The target is regulatory protein RecX from Muribaculaceae, possibly a single domain of it.

Target sequence: MTKKEFEERTGYTIPEDRYKEIEAMYLEAGEGIDKDAFCKDFKHHSDSVLLYRYYQQSTNLKEKLDDLRAERLETARLLIKEAADIDSATLRNQAIKLLGHKTYLREKIKLGIEFDAYDYELVTEFL

Starting antibody Fv, numbered sequentially along each chain: VH: EVKLLESGPGLVAPSESLSITCTISGFPLKKYRMSWIRQPPGKGLEWLGVIWKDGNTYFNSLFKSRLSITRDNSKSQVFLEMDSLQTDDTAMYYCAKAFYSPDSDYWGQGTSVTVSS VL: EIVMTQSPKFMSTSIGDRVNITCKATQNVNSLLTWYQQKPGQSPQALIFLADTRYTGVPARFTGSGSGTDFTLTINNVKSEDLADYFCLQDTYETSTFGSGTKLEIK

Every structure here is a model, and every effect on binding is predicted from those models rather than measured.

Step 1, VH Trp52Val, is predicted to diminish binding. In the starting design, this CDR-H2 tryptophan lies against target Glu114 and Tyr120, whereas the valine variant has no reliable pose. A small branched side chain probably cannot span both residues as the indole does. The starting design remains the incumbent.

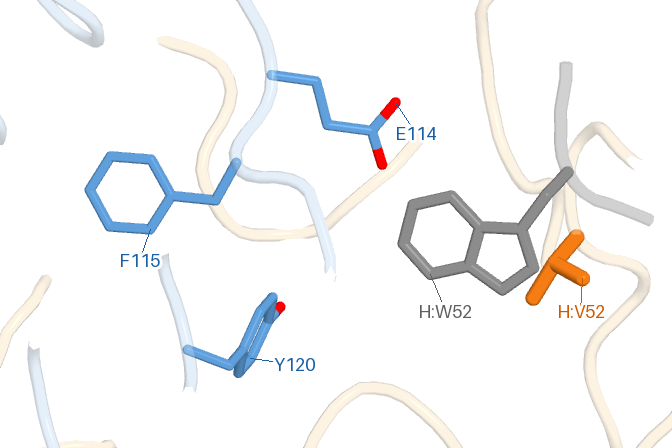
VH Trp52Val beside target Glu114, Phe115 and Tyr120, with the old side chain gray, the new one orange and target residues blue. The close-ups each come from a single predicted structure, whose polar contacts are dashed; the text goes by what most predictions agree on, which may be fewer bonds.

Step 2 is VH Pro102Tyr, and predicted affinity rises. The CDR-H3 proline rests on target Ile109; tyrosine keeps that contact and also reaches target Lys110. Its ring plausibly covers more nonpolar surface on this helix, including the lysine's hydrocarbon stem. The variant becomes the incumbent.

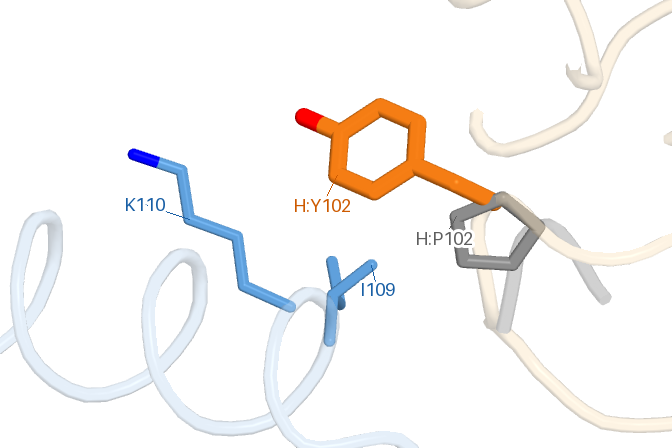
VH Pro102Tyr with target Ile109 and Lys110.

In step 3, VL Leu32Tyr is predicted to be severely damaging. The CDR-L1 leucine nestles against target Tyr120 and Val123, and with tyrosine the model cannot place the antibody with confidence. The space may be too tight for a longer, rigid side chain with a polar tip. Leucine stays.

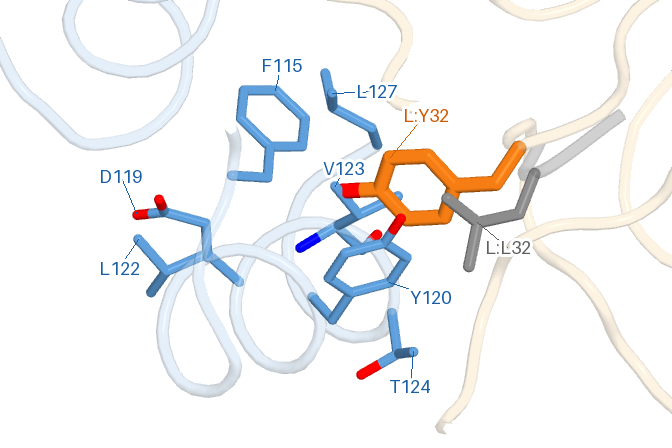
VL Leu32Tyr laid onto the earlier pose, among target residues including Tyr120, Val123 and Leu127.

Step 4 combines VH Arg33Leu + VH Tyr100Ile + VL Ser31Thr, and predicted affinity falls steeply. In the incumbent, VH Arg33 of CDR-H1 holds target Glu114 through packing, a salt bridge and a backbone hydrogen bond, and also hydrogen-bonds to target Tyr120. VH Tyr100 of CDR-H3 sits against target Phe115 and Tyr120, while VL Ser31 of CDR-L1 only grazes target Leu127. The variant yields no dependable complex and is dropped; this step alone cannot apportion the loss.

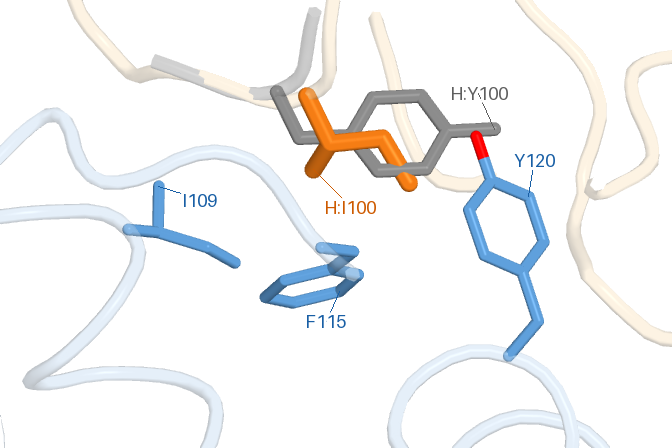
VH Tyr100Ile with target Ile109, Phe115 and Tyr120.

Step 5 makes VH Arg33Leu alone, and the design is far less likely to bind, by the model. Again no convincing pose emerges, so this mutation is enough for a loss like that of step 4, although the other two are not thereby cleared. Leucine has neither charge nor a side-chain hydrogen-bond donor to offer target Glu114 and Tyr120, which is a likely cause. Arginine is retained.

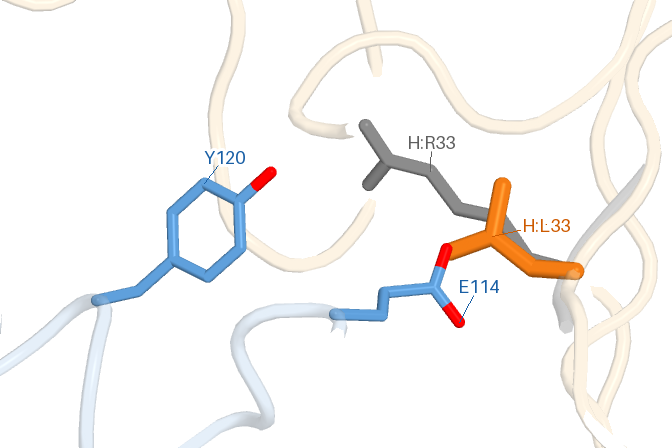
VH Arg33Leu laid onto the earlier pose, near target Glu114 and Tyr120.

Step 6, VH Arg33Lys, is predicted to be neutral. Lysine preserves the packing and backbone hydrogen bond with target Glu114 and the hydrogen bond to target Tyr120, but lacks the salt bridge. Set beside leucine, this suggests that a long, positively charged donor matters more than that particular ion pair. With nothing gained, the incumbent keeps arginine.

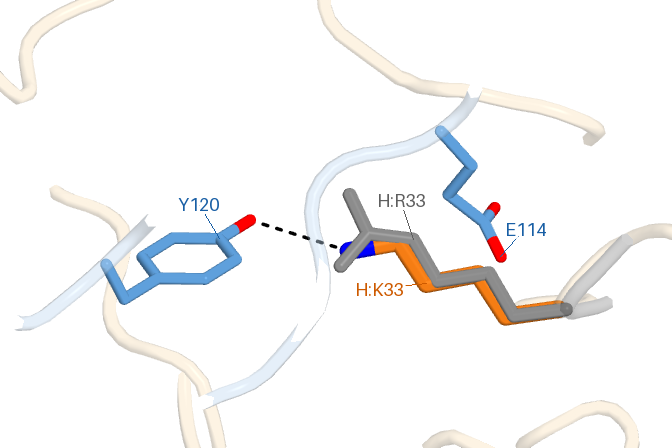
VH Arg33Lys with target Glu114 and Tyr120.

With VH Tyr102Phe in step 7, predicted affinity falls. Both rings lie against target Ile109 and Lys110, so the contacts do not explain the difference. The hydroxyl may help through solvation or loop conformation, and tyrosine stays.

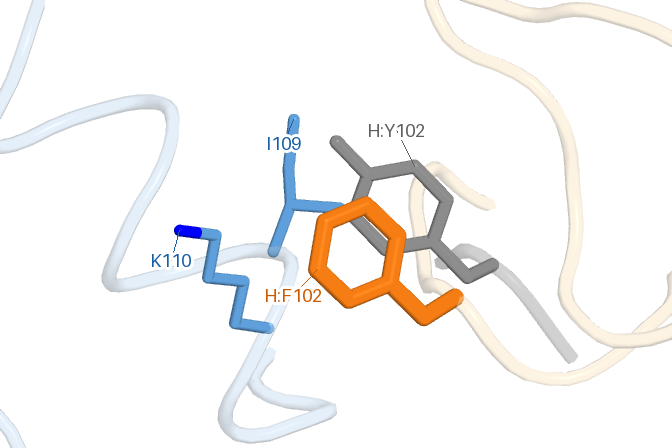
VH Tyr102Phe beside target Ile109 and Lys110.

Step 8, VH Lys31Arg + VH Phe99Asn + VL Asp91Met, is predicted to be deleterious. In CDR-H1, VH Lys31 forms a salt bridge with target Asp85, whereas arginine merely brushes target Asp85 and Glu114. In CDR-H3, VH Phe99 covers target Gly112 and Glu114, and asparagine hardly reaches the latter. In CDR-L3, VL Asp91 packs against and hydrogen-bonds to target Tyr120, which methionine only skims. All three sites loosen, so none can be singled out, and the set is discarded.

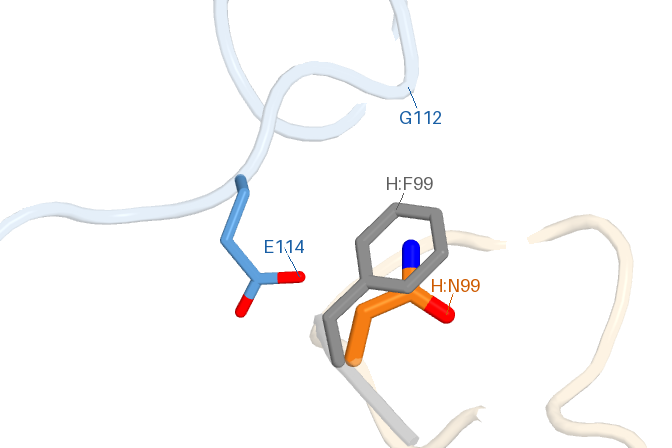
VH Phe99Asn with target Gly112 and Glu114.

Step 9, VH Tyr100Phe + VL Thr92Asn, is predicted to be beneficial. Phenylalanine keeps the contacts with target Phe115 and Tyr120, suggesting that this aromatic patch needs no hydroxyl from the binder. VL Asn92 in CDR-L3, like the threonine before it, scarcely meets target Tyr120. Relative to the incumbent, VH Phe99 gains packing with target Ile113, and VH Trp52 recovers the contact with target Tyr120 seen at the start. A closer overall fit may explain the gain, though neither mutation is isolated. Both are carried forward.

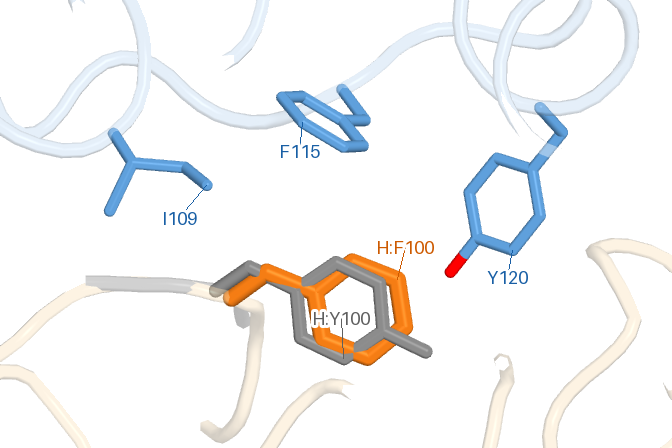
VH Tyr100Phe among target Ile109, Phe115 and Tyr120.

Step 10 pairs VH Phe99Gly + VL Asp52Thr and is predicted to diminish binding greatly. VH Phe99 lies along target Gly112, Ile113 and Glu114, while VL Asp52 in CDR-L2 has no consistent target contact. The variant's placement is uncertain. Removing the ring and making CDR-H3 more flexible is the more obvious explanation, but an indirect effect of the VL mutation cannot be excluded. Neither is kept.

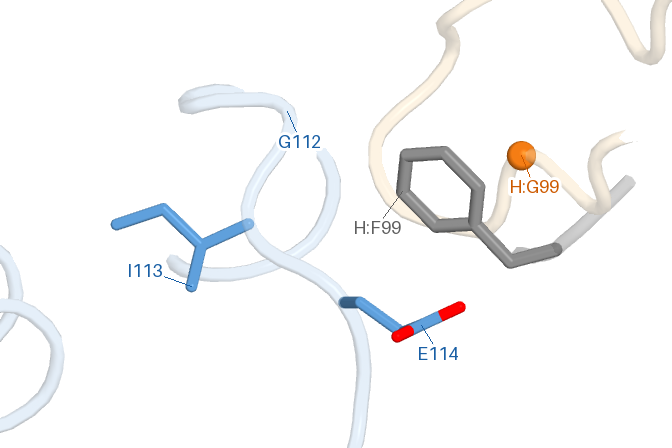
VH Phe99Gly laid onto the earlier pose, along target Gly112, Ile113 and Glu114.

In step 11, VL Asp91His makes predicted affinity fall sharply. Aspartate's hydrogen bond and packing with target Tyr120 give way to a glancing contact, and VH Phe99 loses its packing with target Ile113. A compact carboxylate is a good acceptor for a tyrosine hydroxyl, and the bulkier imidazole probably cannot match its geometry. The incumbent stands.

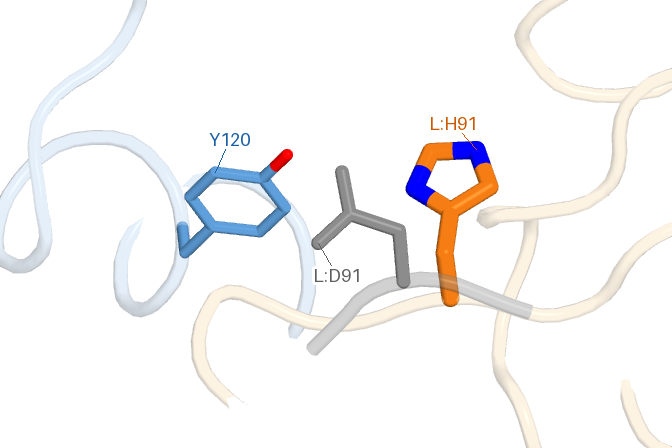
VL Asp91His next to target Tyr120.

Step 12, VH Ser101Asp, is predicted to be strongly deleterious. This CDR-H3 serine only lightly touches target Ile109 and Gly112, yet aspartate leaves the model without a trustworthy pose. A charge close to a hydrophobic side chain and backbone carbonyls may be costly to bury. Serine stays.

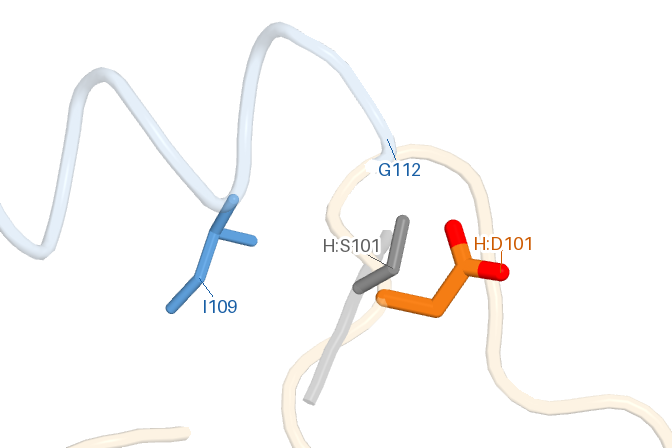
VH Ser101Asp near target Ile109 and Gly112.

Step 13 brings VH Ala98Met + VH Phe99Leu + VL Asn30His, together predicted to boost binding. In CDR-H3, VH Met98 just reaches target Glu114, where alanine had no steady contact, and VH Leu99 still covers target Gly112 and Glu114 but no longer Ile113. In CDR-L1, VL His30 rests on target Thr124 as asparagine did. VH Arg33 also loses its salt bridge with target Glu114. These contacts do not account for the gain, and no single mutation can be credited. All three enter the incumbent.

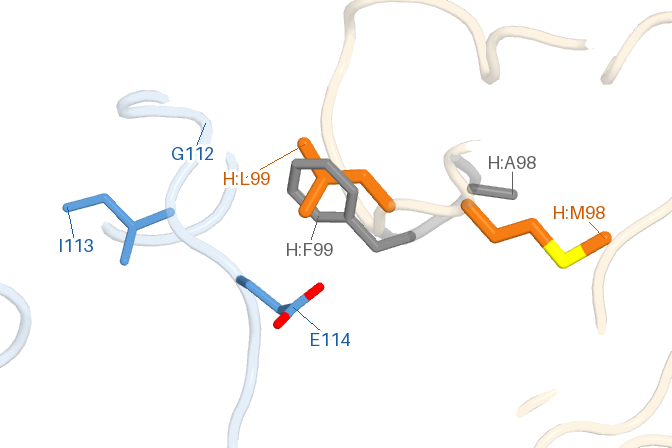
VH Phe99Leu + VH Ala98Met with target Gly112, Ile113 and Glu114.

After VH Tyr32Asn + VH Trp52Glu + VH Leu99Glu in step 14, the design is much less likely to bind, by the model. In the incumbent, VH Tyr32 of CDR-H1 hydrogen-bonds to the backbone of target Gly112, and all three residues press against target Glu114. No credible pose is found for the variant. It removes two aromatic rings and puts two carboxylates near a glutamate, so lost packing and charge repulsion are both plausible. The set is dropped.

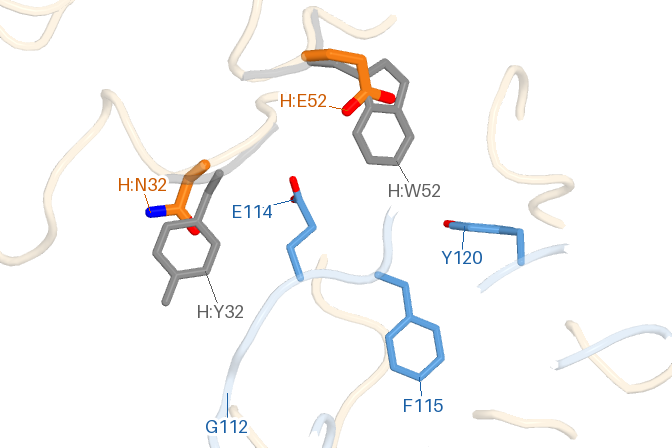
VH Trp52Glu + VH Tyr32Asn laid onto the earlier pose, with target Gly112, Glu114, Phe115 and Tyr120.

Step 15, VL Asn92Phe, is predicted to be damaging. Asparagine sits at the fringe of target Tyr120, whereas phenylalanine settles against target Val123 and the pose shifts. VH Leu99 trades target Glu114 for Ile109, VH Phe100 trades target Tyr120 for Ile109 and Gly112, and VH Trp52 also loses target Tyr120. The new contacts seem not to repay those lost at the centre of the site, and asparagine stays.

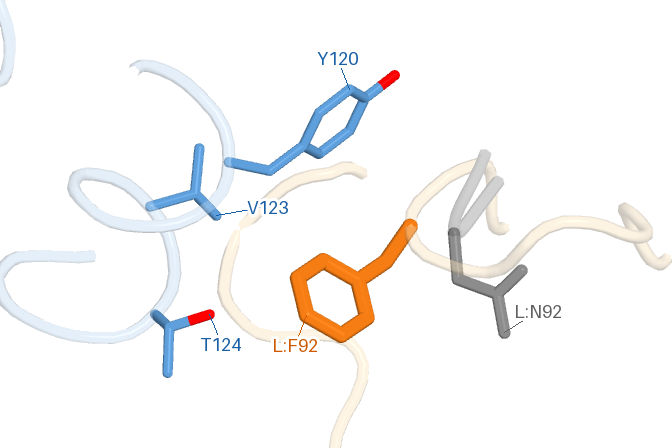
VL Asn92Phe with the old binder laid onto the new pose, near target Tyr120, Val123 and Thr124.

Step 16 is VH Arg33Ala + VH Phe100Glu + VH Tyr102Pro, and predicted affinity falls a long way. The mutations remove the arginine that engages target Glu114 and Tyr120, put a charge where a ring meets target Phe115 and Tyr120, and undo the tyrosine on target Ile109 and Lys110. The complex cannot be modelled with confidence, and each change could contribute. The incumbent is unchanged.

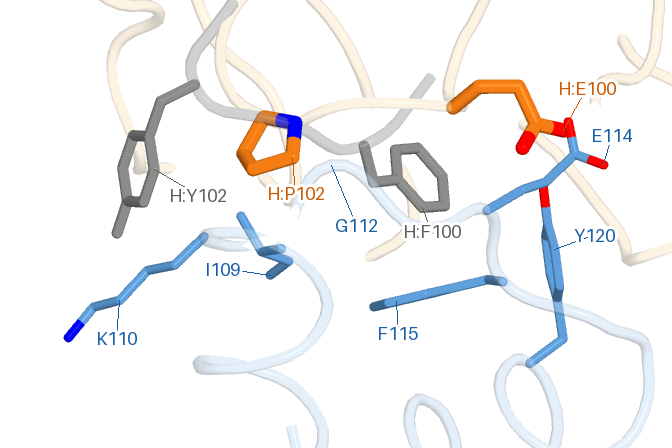
VH Phe100Glu + VH Tyr102Pro laid onto the earlier pose, among target residues including Ile109, Lys110, Phe115 and Tyr120.

The best design overall is the incumbent from step 13, predicted to bind far better than the start. It carries VH Ala98Met + VH Phe99Leu + VH Tyr100Phe + VH Pro102Tyr + VL Asn30His + VL Thr92Asn, and its interface is modelled with confidence.

Final sequence: VH: EVKLLESGPGLVAPSESLSITCTISGFPLKKYRMSWIRQPPGKGLEWLGVIWKDGNTYFNSLFKSRLSITRDNSKSQVFLEMDSLQTDDTAMYYCAKMLFSYDSDYWGQGTSVTVSS VL: EIVMTQSPKFMSTSIGDRVNITCKATQNVHSLLTWYQQKPGQSPQALIFLADTRYTGVPARFTGSGSGTDFTLTINNVKSEDLADYFCLQDNYETSTFGSGTKLEIK

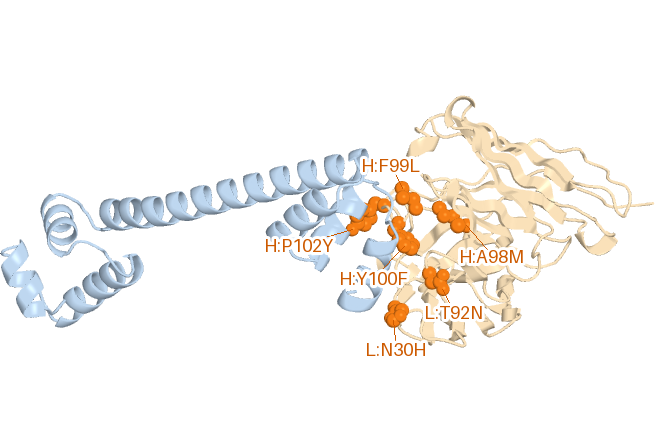
The whole final complex, with the target pale blue, the binder pale orange and side chains that differ from the start as orange spheres.

The predictions favor a binder that grips target Glu114 in its loop and surrounds target Tyr120 on the neighbouring helix. That means a long, positive hydrogen-bond donor at VH 33, either arginine or lysine, a broad ring such as tryptophan at VH 52, and a compact acceptor, aspartate, at VL 91. A salt bridge to target Glu114 appears dispensable. On evidence from combined mutations only, VH 99 suits a hydrophobic residue such as leucine or phenylalanine, and VH 100 an aromatic ring against target Phe115 and Tyr120.

Around that core, the models prefer tyrosine at VH 102 over target Ile109 and Lys110, leucine at VL 32 against target Tyr120 and Val123, and serine at VH 101, which in the final complex hydrogen-bonds to the backbone of target Ile109. VH Lys31 pairing with target Asp85 and VH Tyr32 bonding to the backbone of target Gly112 add polar contacts. The predictions disfavor leucine at VH 33, a small side chain at VH 52, bulky rings at VL 32, 91 or 92, and new negative charges facing the target from Ile109 to Phe115.